Fitting a nanobody to the regulator of nucleoside diphosphate kinase

How does a binder cover a surface where charged side chains lie beside nonpolar ones? Burying a nonpolar group is usually favorable, but a charge taken out of water needs a polar partner in return. This is the problem posed by a site spanning helices, strands and loops on the regulator of nucleoside diphosphate kinase from Gammaproteobacteria. All structures and outcomes here come from computation, with nothing measured at the bench.

Target sequence: MSELPFIVVAEEDYNRLTALIERMEGTSDVIDGLEEELSRADLKPSREMPENVVTMNSRVRFLDEDANQEHEMTLVYPHEVGEASDRVSILAPAGAAMLGLGIGDRIEWPMKGRKPIHLKVVGVTRAGA

Starting nanobody: EVKLVESGGGLVQPGGSLRLSCAASGFTVSKYLMAWYRQTPGKQRDLVADINRSGSTIYGDSVKGRFTISRDNTKNTVYLQMNSLKPEDTAVYYCTAIGAPSGEYDPTGSSWGQGTQVTVSS

Predicted complex (target, then binder):
């Protein structure tokens, strides 16, 4: 049985992610965790996805409750990060943790040389919106 | 420090050949999914070729039969042999180690080189 909660995943995202994971099998704990999470995901056609659930290419607004400051990050595939400072790859630990989150869910965002910051999801904008 | 350095780009006539090299340090290329992507101005990076841990390869549709990805584990280097080059192959070519972060807290989750320009002019 999995240690992770079930998530809702768009069928298109599932297909692309599982294809990527198959190419990367055995390379990292992040990939192993993502594979496990996807294996028990509740799949929906993209048009049936809940509006406020993080999908691939969603723009997610977070509140850092300690600093009372908002941040915005887009969850992307590895080749889409480029030089942008507001994108995080699905292969980064924080990116993998974002998939399937909804309003009010929290994640821990690692920081170089500092304590991790704690972020709460306060908004989700689907790709193309 | 994880680092990827591309080389071998340049100007070539249509029908010509180039061999790109991607020298890696700070990690072992045979342990990761290694890939070449290319990018033209104003567009996303497109997959050219990849080679996984087992040596299995995948190619983008537009380069199948013309390009070959390979690796040399003794030199910790990945290659892209590009034959029958076309003007449409003009781009900056990037090497990446997918899932091999360049730093502990890197939001990219992968390592990327600086790119090498390939120009195919008629």
């Amino acid at each position: 049985m999995s240690e992770l909660p079930f998530i809702v995943v768009a069928e298109e995202d599932y297909n692309r992610l599982t294809a990527l994971i198959e190419r990367m099998e055995g390379t990292s704990d992040v990939i192993d965790g993502l594979e496990e999470e996807l294996s028990r995901a509740d799949l929906k056609p993209s048009r049936e996805m809940p509006e406020n659930v993080v999908t691939m290419n969603s723009r997610v607004r977070f509140l850092d409750e300690d600093a009372n400051q908002e941040h915005e990050m887009t969850l992307v595939y590895p080749h889409e990060v480029g030089e942008a400072s507001d994108r995080v790859s699905i292969l980064a630990p924080a990116g993998a943790a974002m998939l399937g989150l909804g309003i009010g869910d929290r994640i821990e965002w690692p920081m170089k040389g500092r304590k991790p910051i704690h972020l709460k999801v306060v908004g989700v904008t689907r790709a193309g919106a | 420090e994880v680092k990827l350095v591309e080389s071998g780009g340049g100007l070539v006539q249509p029908g010509g050949s180039l061999r790109l090299s991607c020298a890696a340090s700070g990690f072992t290329v045979s342990k990761y999914l290694m890939a070449w992507y290319r990018q033209t101005p104003g567009k996303q990076r497109d997959l050219v070729a990849d080679i996984n841990r087992s040596g299995s390869t995948i190619y983008g549709d537009s380069v199948k039969g013309r390009f070959t990805i390979s690796r040399d584990n003794t030199k910790n280097t990945v290659y892209l042999q590009m034959n029958s080059l076309k003007p449409e192959d003009t781009a900056v070519y990037y090497c990446t180690a997918i899932g091999a972060p360049s730093g502990e807290y890197d939001p990219t989750g992968s390592s990327w080189g600086q790119g090498t320009q390939v120009t195919v002019s008629s």

Residues are numbered sequentially along each chain, without an antibody numbering scheme. Each round makes substitutions in the template, the best design so far, which is initially the starting nanobody.

Round 1. What happens with S56D in CDR2 and Y105F and P107M in CDR3?

Result: The variant ranks worse, so the template stays. Binder Asp56 keeps its backbone hydrogen bond to target Arg23 but loses serine's side-chain bond. Binder Phe105 still lies against the target's Pro110, Met111 and Lys112. Binder Met107 retains proline's contacts with target Val88 and Ser89 and adds target Trp109, while binder Tyr32 gains target Thr27. These contacts do not clearly explain the decline.

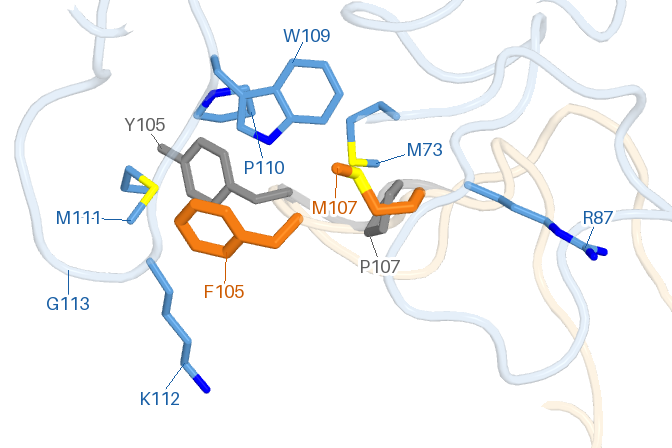
P107M and Y105F near target Trp109, Pro110, Met111 and Lys112, with old side chains gray, new ones orange and target residues blue. Here and below, any dashes link polar atoms that lie close in one sampled model; only those that persist from model to model count as bonds in the text.

Round 2. How does the single CDR2 substitution N52S fare?

Result: It is expected to enhance affinity and enters the template. The binder's Asn52 rested against target Arg23, whereas Ser52 contacts target Glu25 and hydrogen-bonds to it. Binder Ser54 now bonds to that glutamate too, through both backbone and side chain. The smaller residue probably lets hydroxyl donors gather around the carboxylate.

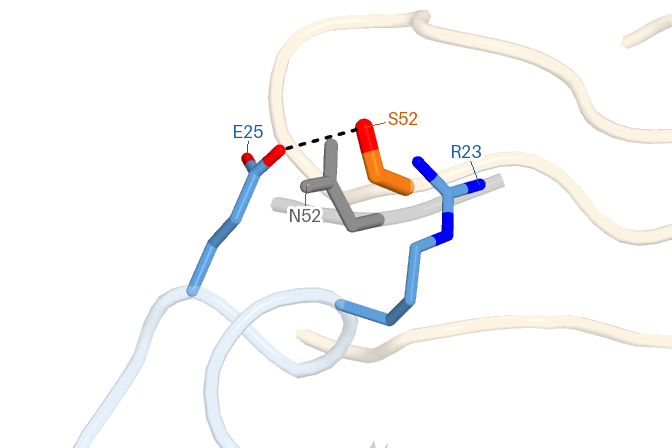
N52S beside target Arg23 and Glu25.

Round 3. Does exchanging one positive residue for another, R53K in CDR2, matter?

Result: The ranking hardly moves, and the template keeps arginine. Either side chain lies along target Glu25 and hydrogen-bonds to its backbone, which suggests that both long donors can fill this role.

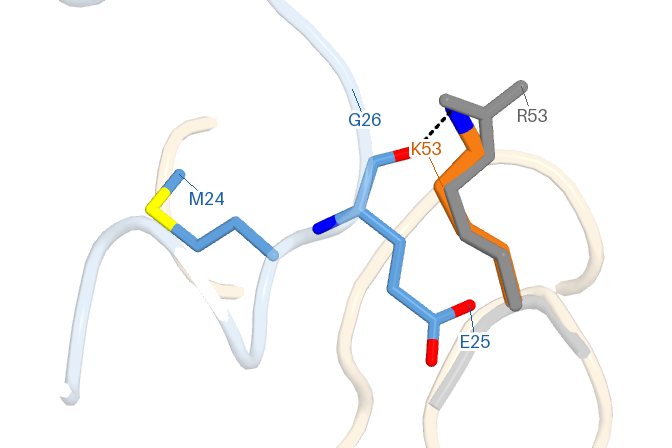
R53K with target Met24, Glu25 and Gly26.

Round 4. What follows from combining S54K, T57Y and I58D in CDR2?

Result: Predicted affinity falls, and the set is dropped. Binder Lys54 keeps the backbone bond to target Glu25 but replaces serine's side-chain bond with simple packing. Binder Asp58 only grazes target Arg23, against which isoleucine had packed, and position 57 stays marginal. Either loss could contribute.

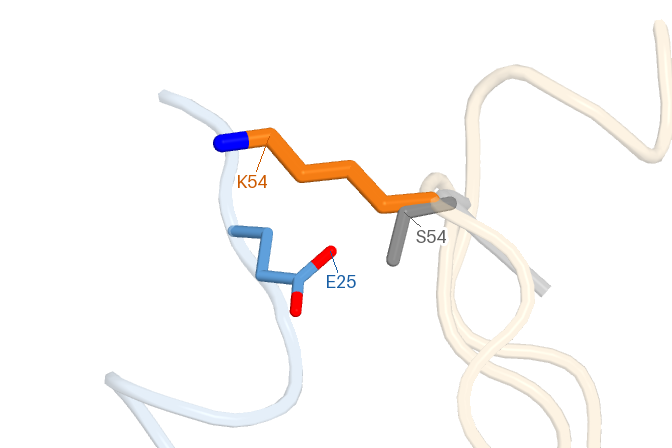
S54K next to target Glu25.

Round 5. How do the asparagines introduced by T57N, I58N and D106N compare with the template?

Result: Together they rank worse and are not kept. Binder position 58 again gives up its packing against target Arg23, and binder Arg53 stops packing against target Glu25. Binder positions 57 and 106 had little contact to begin with. Isoleucine may suit position 58 because it covers the hydrocarbon stem of the target arginine, though this round does not isolate that effect.

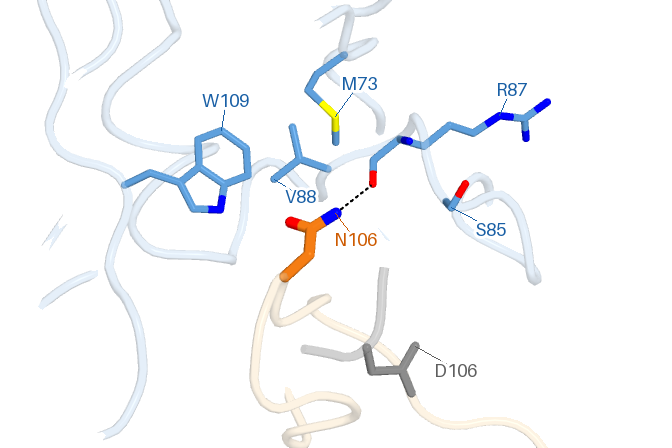
D106N near target Arg87, Val88 and Trp109, with the old binder superimposed on the new pose.

Round 6. What do I51E and R53N in CDR2 do alongside G99M in CDR3?

Result: This design ranks far worse, leaving the template in place. No reliable complex is predicted, so new contacts cannot be assigned. In the template, binder Gly99 just brushes target Met24 and Leu91, and binder Arg53 reaches the backbone of target Glu25. Crowding at 99, a shorter reach at 53 or a charge disturbing the fold at 51 are all possible causes.

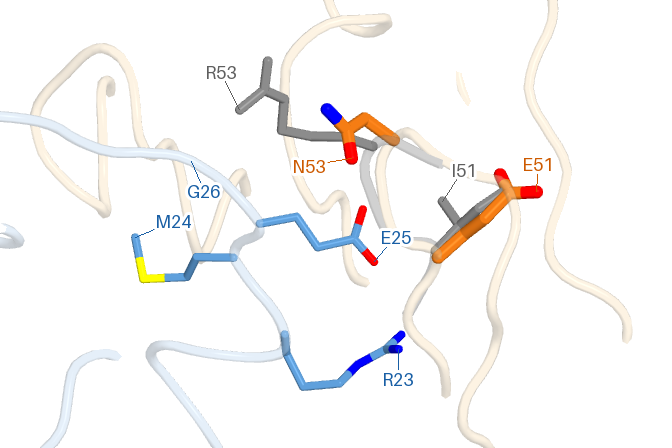
R53N and I51E overlaid on the earlier design's pose, near target Arg23 through Gly26.

Round 7. What is the effect of S56N alone?

Result: It ranks about level with the template and is not adopted. Binder Asn56 loses serine's side-chain hydrogen bond to target Arg23 but preserves the backbone one. The hydroxyl therefore seems dispensable, and its loss alone is unlikely to explain round 1.

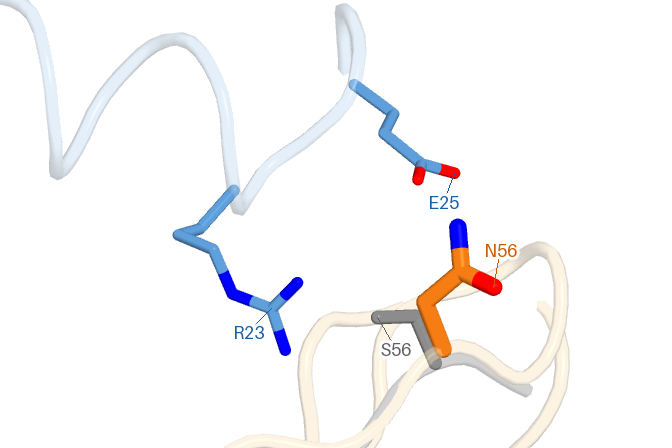
S56N beside target Arg23 and Glu25.

Round 8. Where does R53K rank when joined by I98L and Y105F?

Result: The combination ranks better, and all three substitutions enter the template. Binder Lys53 preserves arginine's contacts with target Glu25. In CDR3, Ile98 touched target Met24, whereas Leu98 settles against target Pro78 and Leu91. Binder Phe105 stays on the target's Pro110 to Lys112 loop, giving up tyrosine's hydrogen bond to the Met111 backbone. Since R53K alone was neutral, the gain plausibly involves CDR3, perhaps through leucine's different branching, but neither substitution there is isolated.

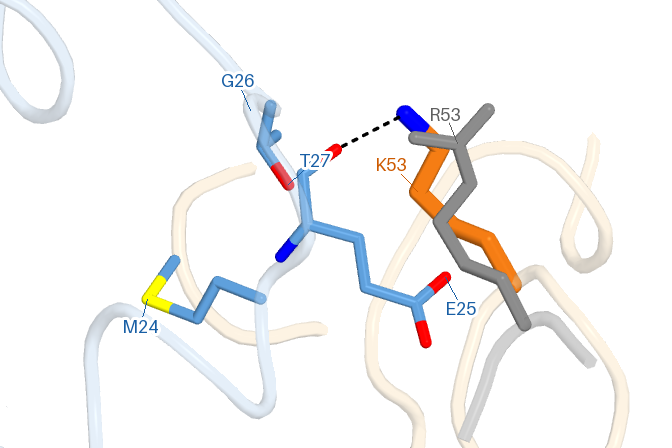
R53K with target Met24, Glu25, Gly26 and Thr27.

Round 9. How does the design respond to D50E, K53W and F105Q?

Result: A large reduction in affinity is expected, so none is retained. The variant has no dependable binding geometry. The substitutions alter the binder's Asp50 salt bridge to target Arg23, its Lys53 bond to target Glu25 and its Phe105 packing all at once. Even glutamate, which conserves the charge, might misplace the carboxylate, but the blame cannot be apportioned.

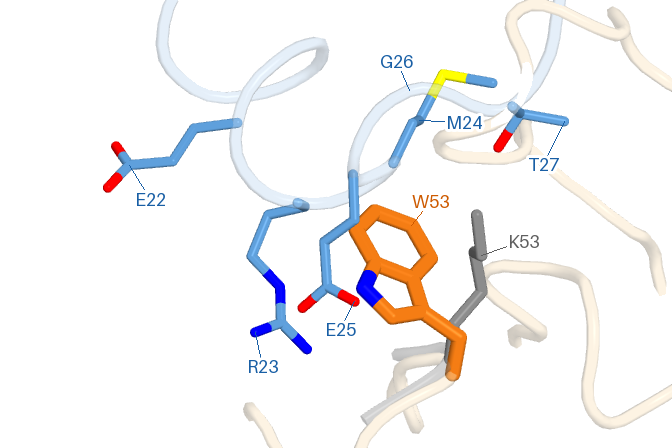
K53W placed on the earlier design's pose, alongside target Glu22 through Thr27.

Round 10. What about K53N, G99F and F105V?

Result: They rank far worse and are discarded. The binder cannot be placed with confidence. As in round 6, the donor to target Glu25 is shortened and a bulky residue replaces binder Gly99, which lies near target Met24, Thr27 and Leu91. The repetition makes both changes suspect, although the ring at binder position 105 is also gone.

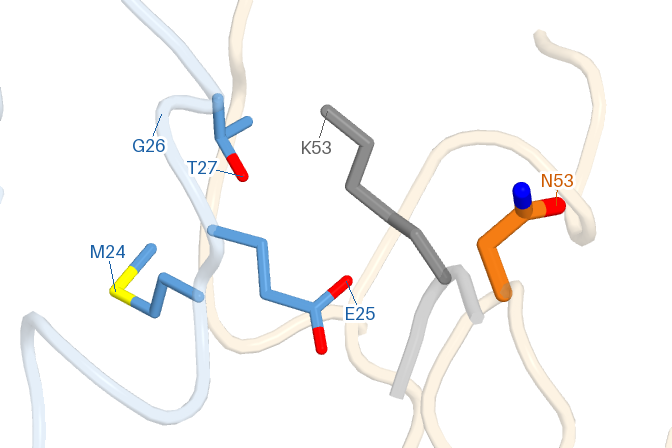
K53N superimposed on the earlier design's pose, near target Met24 through Thr27.

Round 11. Does F105H by itself change the ranking?

Result: There is little difference, and phenylalanine stays. Binder His105 contacts target Pro110 and Lys112 but no longer Met111, and binder Pro107 loses its packing against target Val88. A smaller, more polar ring apparently covers this loop adequately.

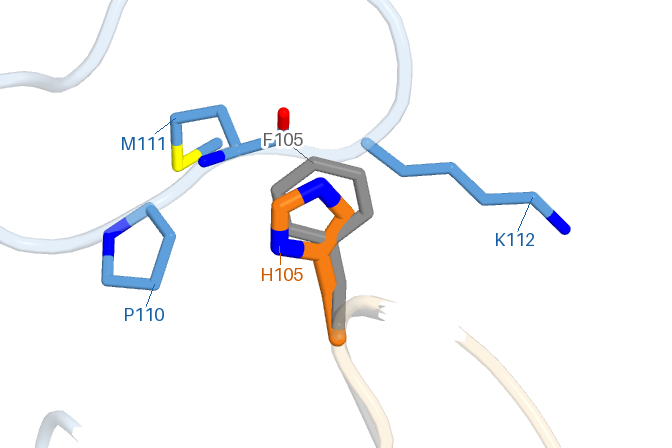
F105H against target Pro110, Met111 and Lys112.

Round 12. What comes of one substitution in each CDR, Y32T, I58E and F105V?

Result: Predicted affinity drops sharply, and the template is unchanged. Binder Glu58 keeps the packing with target Arg23 and adds a salt bridge, while binder Val105 touches the same target residues as phenylalanine. However, binder Thr32 loses tyrosine's contact with target Thr27. Target Glu25 also loses the binder's Ser52 hydrogen bond, Lys53 packing and Ser54 backbone bond. The new salt bridge seems unable to offset this wider disruption.

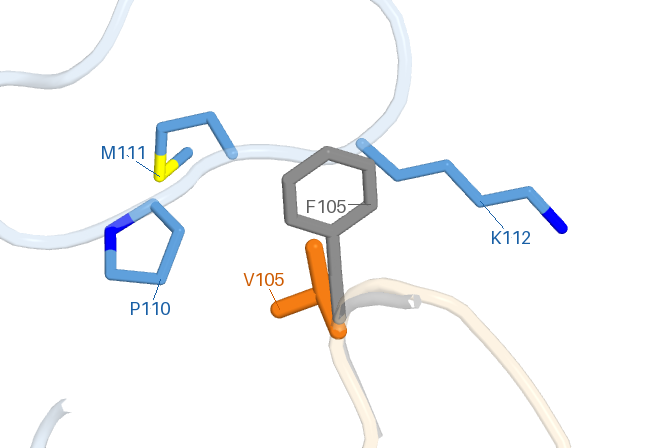
F105V beside target Pro110, Met111 and Lys112.

Round 13. What does removing a methyl group with T108S in CDR3 do?

Result: Expected affinity is essentially unchanged, and the template keeps threonine. Binder Ser108 no longer packs against target Val81, but its backbone still hydrogen-bonds to target Ser89. The methyl appears to contribute little.

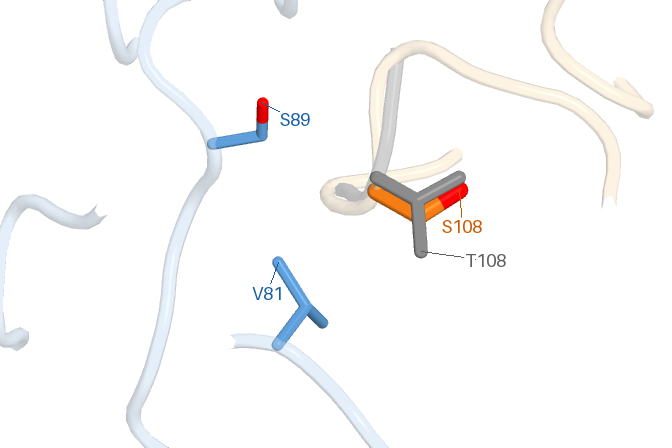
T108S with target Val81 and Ser89.

Round 14. How does T108S fare together with L98I and S110A?

Result: The trio ranks far worse and is set aside. Binder Ile98 returns to target Met24, abandoning Pro78 and Leu91. Binder Ala110 loses a glancing contact with target Leu91, while binder Ser108 here keeps threonine's contacts. Because T108S alone was neutral, suspicion falls on L98I, in keeping with round 8, but S110A or a combined effect cannot be excluded.

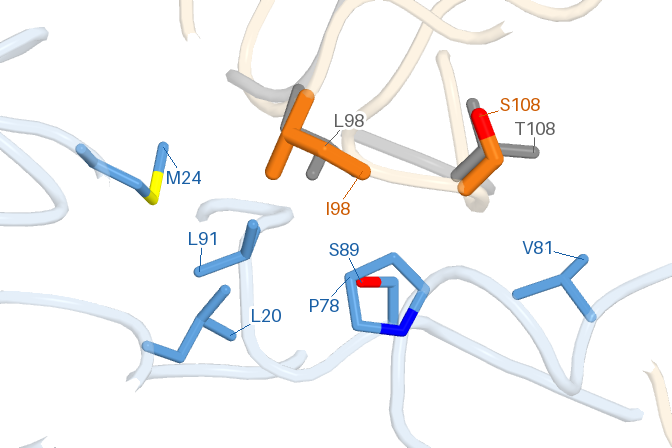
L98I and T108S among target Met24, Pro78, Val81, Ser89 and Leu91.

Round 15. What happens with the aliphatic substitutions L33I, S56I and G109L?

Result: They are expected to reduce affinity greatly and are not carried forward. No trustworthy complex emerges. In the template, binder Leu33 rests on target Arg23 and Met24, binder Ser56 bonds to that arginine, and binder Gly109 skims target Ser89, Leu91 and Ala92. Altered branching at 33 or added bulk at 56 or 109 could spoil the fit.

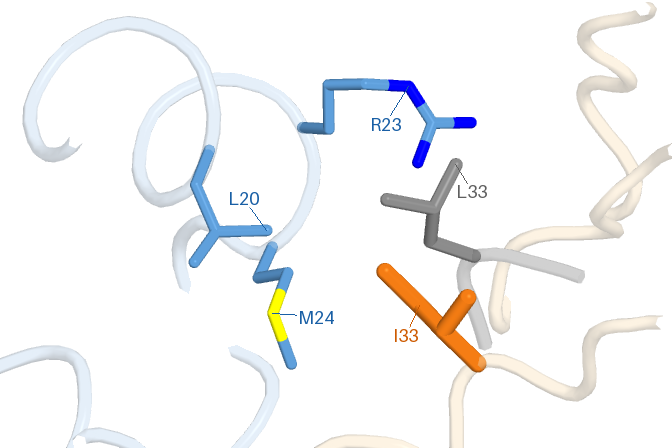
L33I near target Leu20, Arg23 and Met24.

Round 16. Where do Y32H, L98A and F105E place the design?

Result: It ranks far worse than the template, which stands. Its position on the target is uncertain, so the explanation rests on chemistry. Alanine is probably too short to reach target Pro78 and Leu91, and glutamate offers no ring to target Pro110. Histidine may also alter the contact that binder Tyr32 makes with target Thr27.

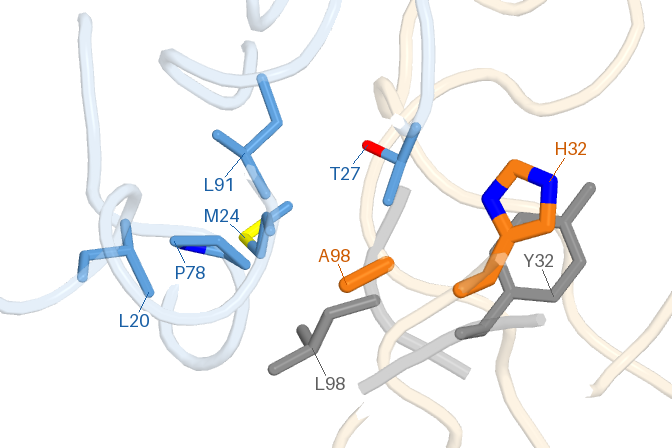
L98A and Y32H with target Met24, Thr27, Pro78 and Leu91.

Round 17. What is the outcome of L33F, S52Y and L98I?

Result: Much weaker binding is predicted, and the template is retained. Again the complex cannot be modelled reliably. Large rings replace binder Leu33, beside target Arg23 and Met24, and binder Ser52, which bonded to target Glu25. Either might crowd the interface, and isoleucine at binder position 98 may again forfeit leucine's packing.

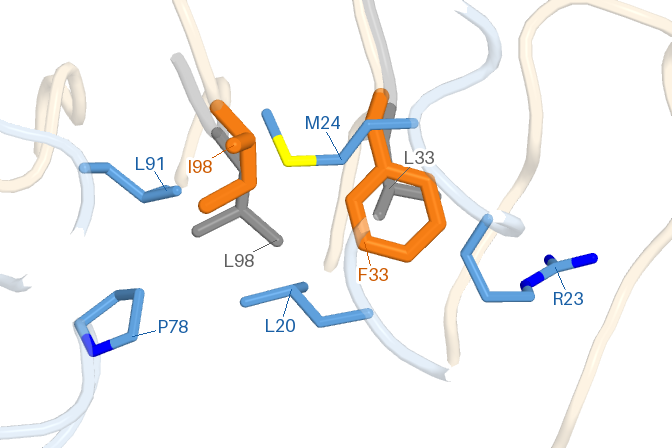
L33F and L98I overlaid on the earlier design's pose, near target Arg23, Met24, Pro78 and Leu91.

The best design overall is the template from round 8, carrying N52S, R53K, I98L and Y105F. It ranks far better than the starting nanobody, and its interface is predicted with confidence.

Final sequence: EVKLVESGGGLVQPGGSLRLSCAASGFTVSKYLMAWYRQTPGKQRDLVADISKSGSTIYGDSVKGRFTISRDNTKNTVYLQMNSLKPEDTAVYYCTALGAPSGEFDPTGSSWGQGTQVTVSS

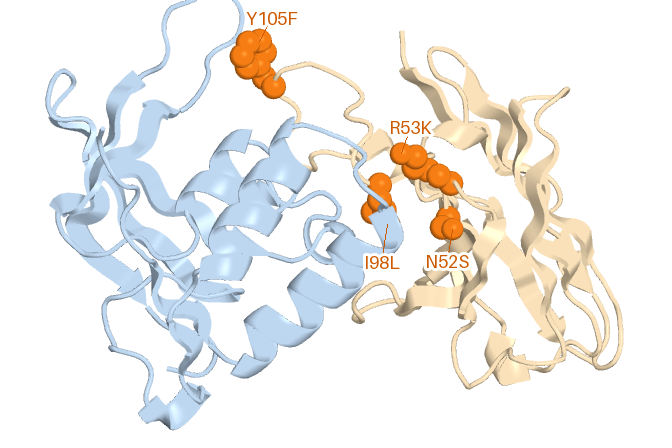
The whole final complex, with the target pale blue, the binder pale orange and side chains that differ from the start as orange spheres.

What does this target want from a binder? Around target Arg23, the predictions favor a charge partner with nonpolar flanks, supplied by binder Asp50, Leu33 and Ile58. At target Glu25 they favor small hydroxyl donors, binder Ser52 and Ser54, with lysine or arginine between them. Serine at 52 is the only improvement shown by a single substitution.

In CDR3, the favored design has leucine at 98 against target Pro78 and Leu91, and a ring at 105 against the target's Pro110 loop, where phenylalanine and histidine rank alike. The backbones of binder Pro107 and Thr108 bond to target Ser89. Binder Tyr32 covers target Thr27, while framework Tyr37 and Trp112 meet target His79.

The predictions tolerate asparagine at binder position 56 and serine at 108. They disfavor designs that put bulk at binder positions 52, 99 or 109, make 58 polar, reshape Leu33 or Leu98, or remove the ring at 105. Each of these cautions comes from combined substitutions, so it marks a likely risk whose individual cost is unknown.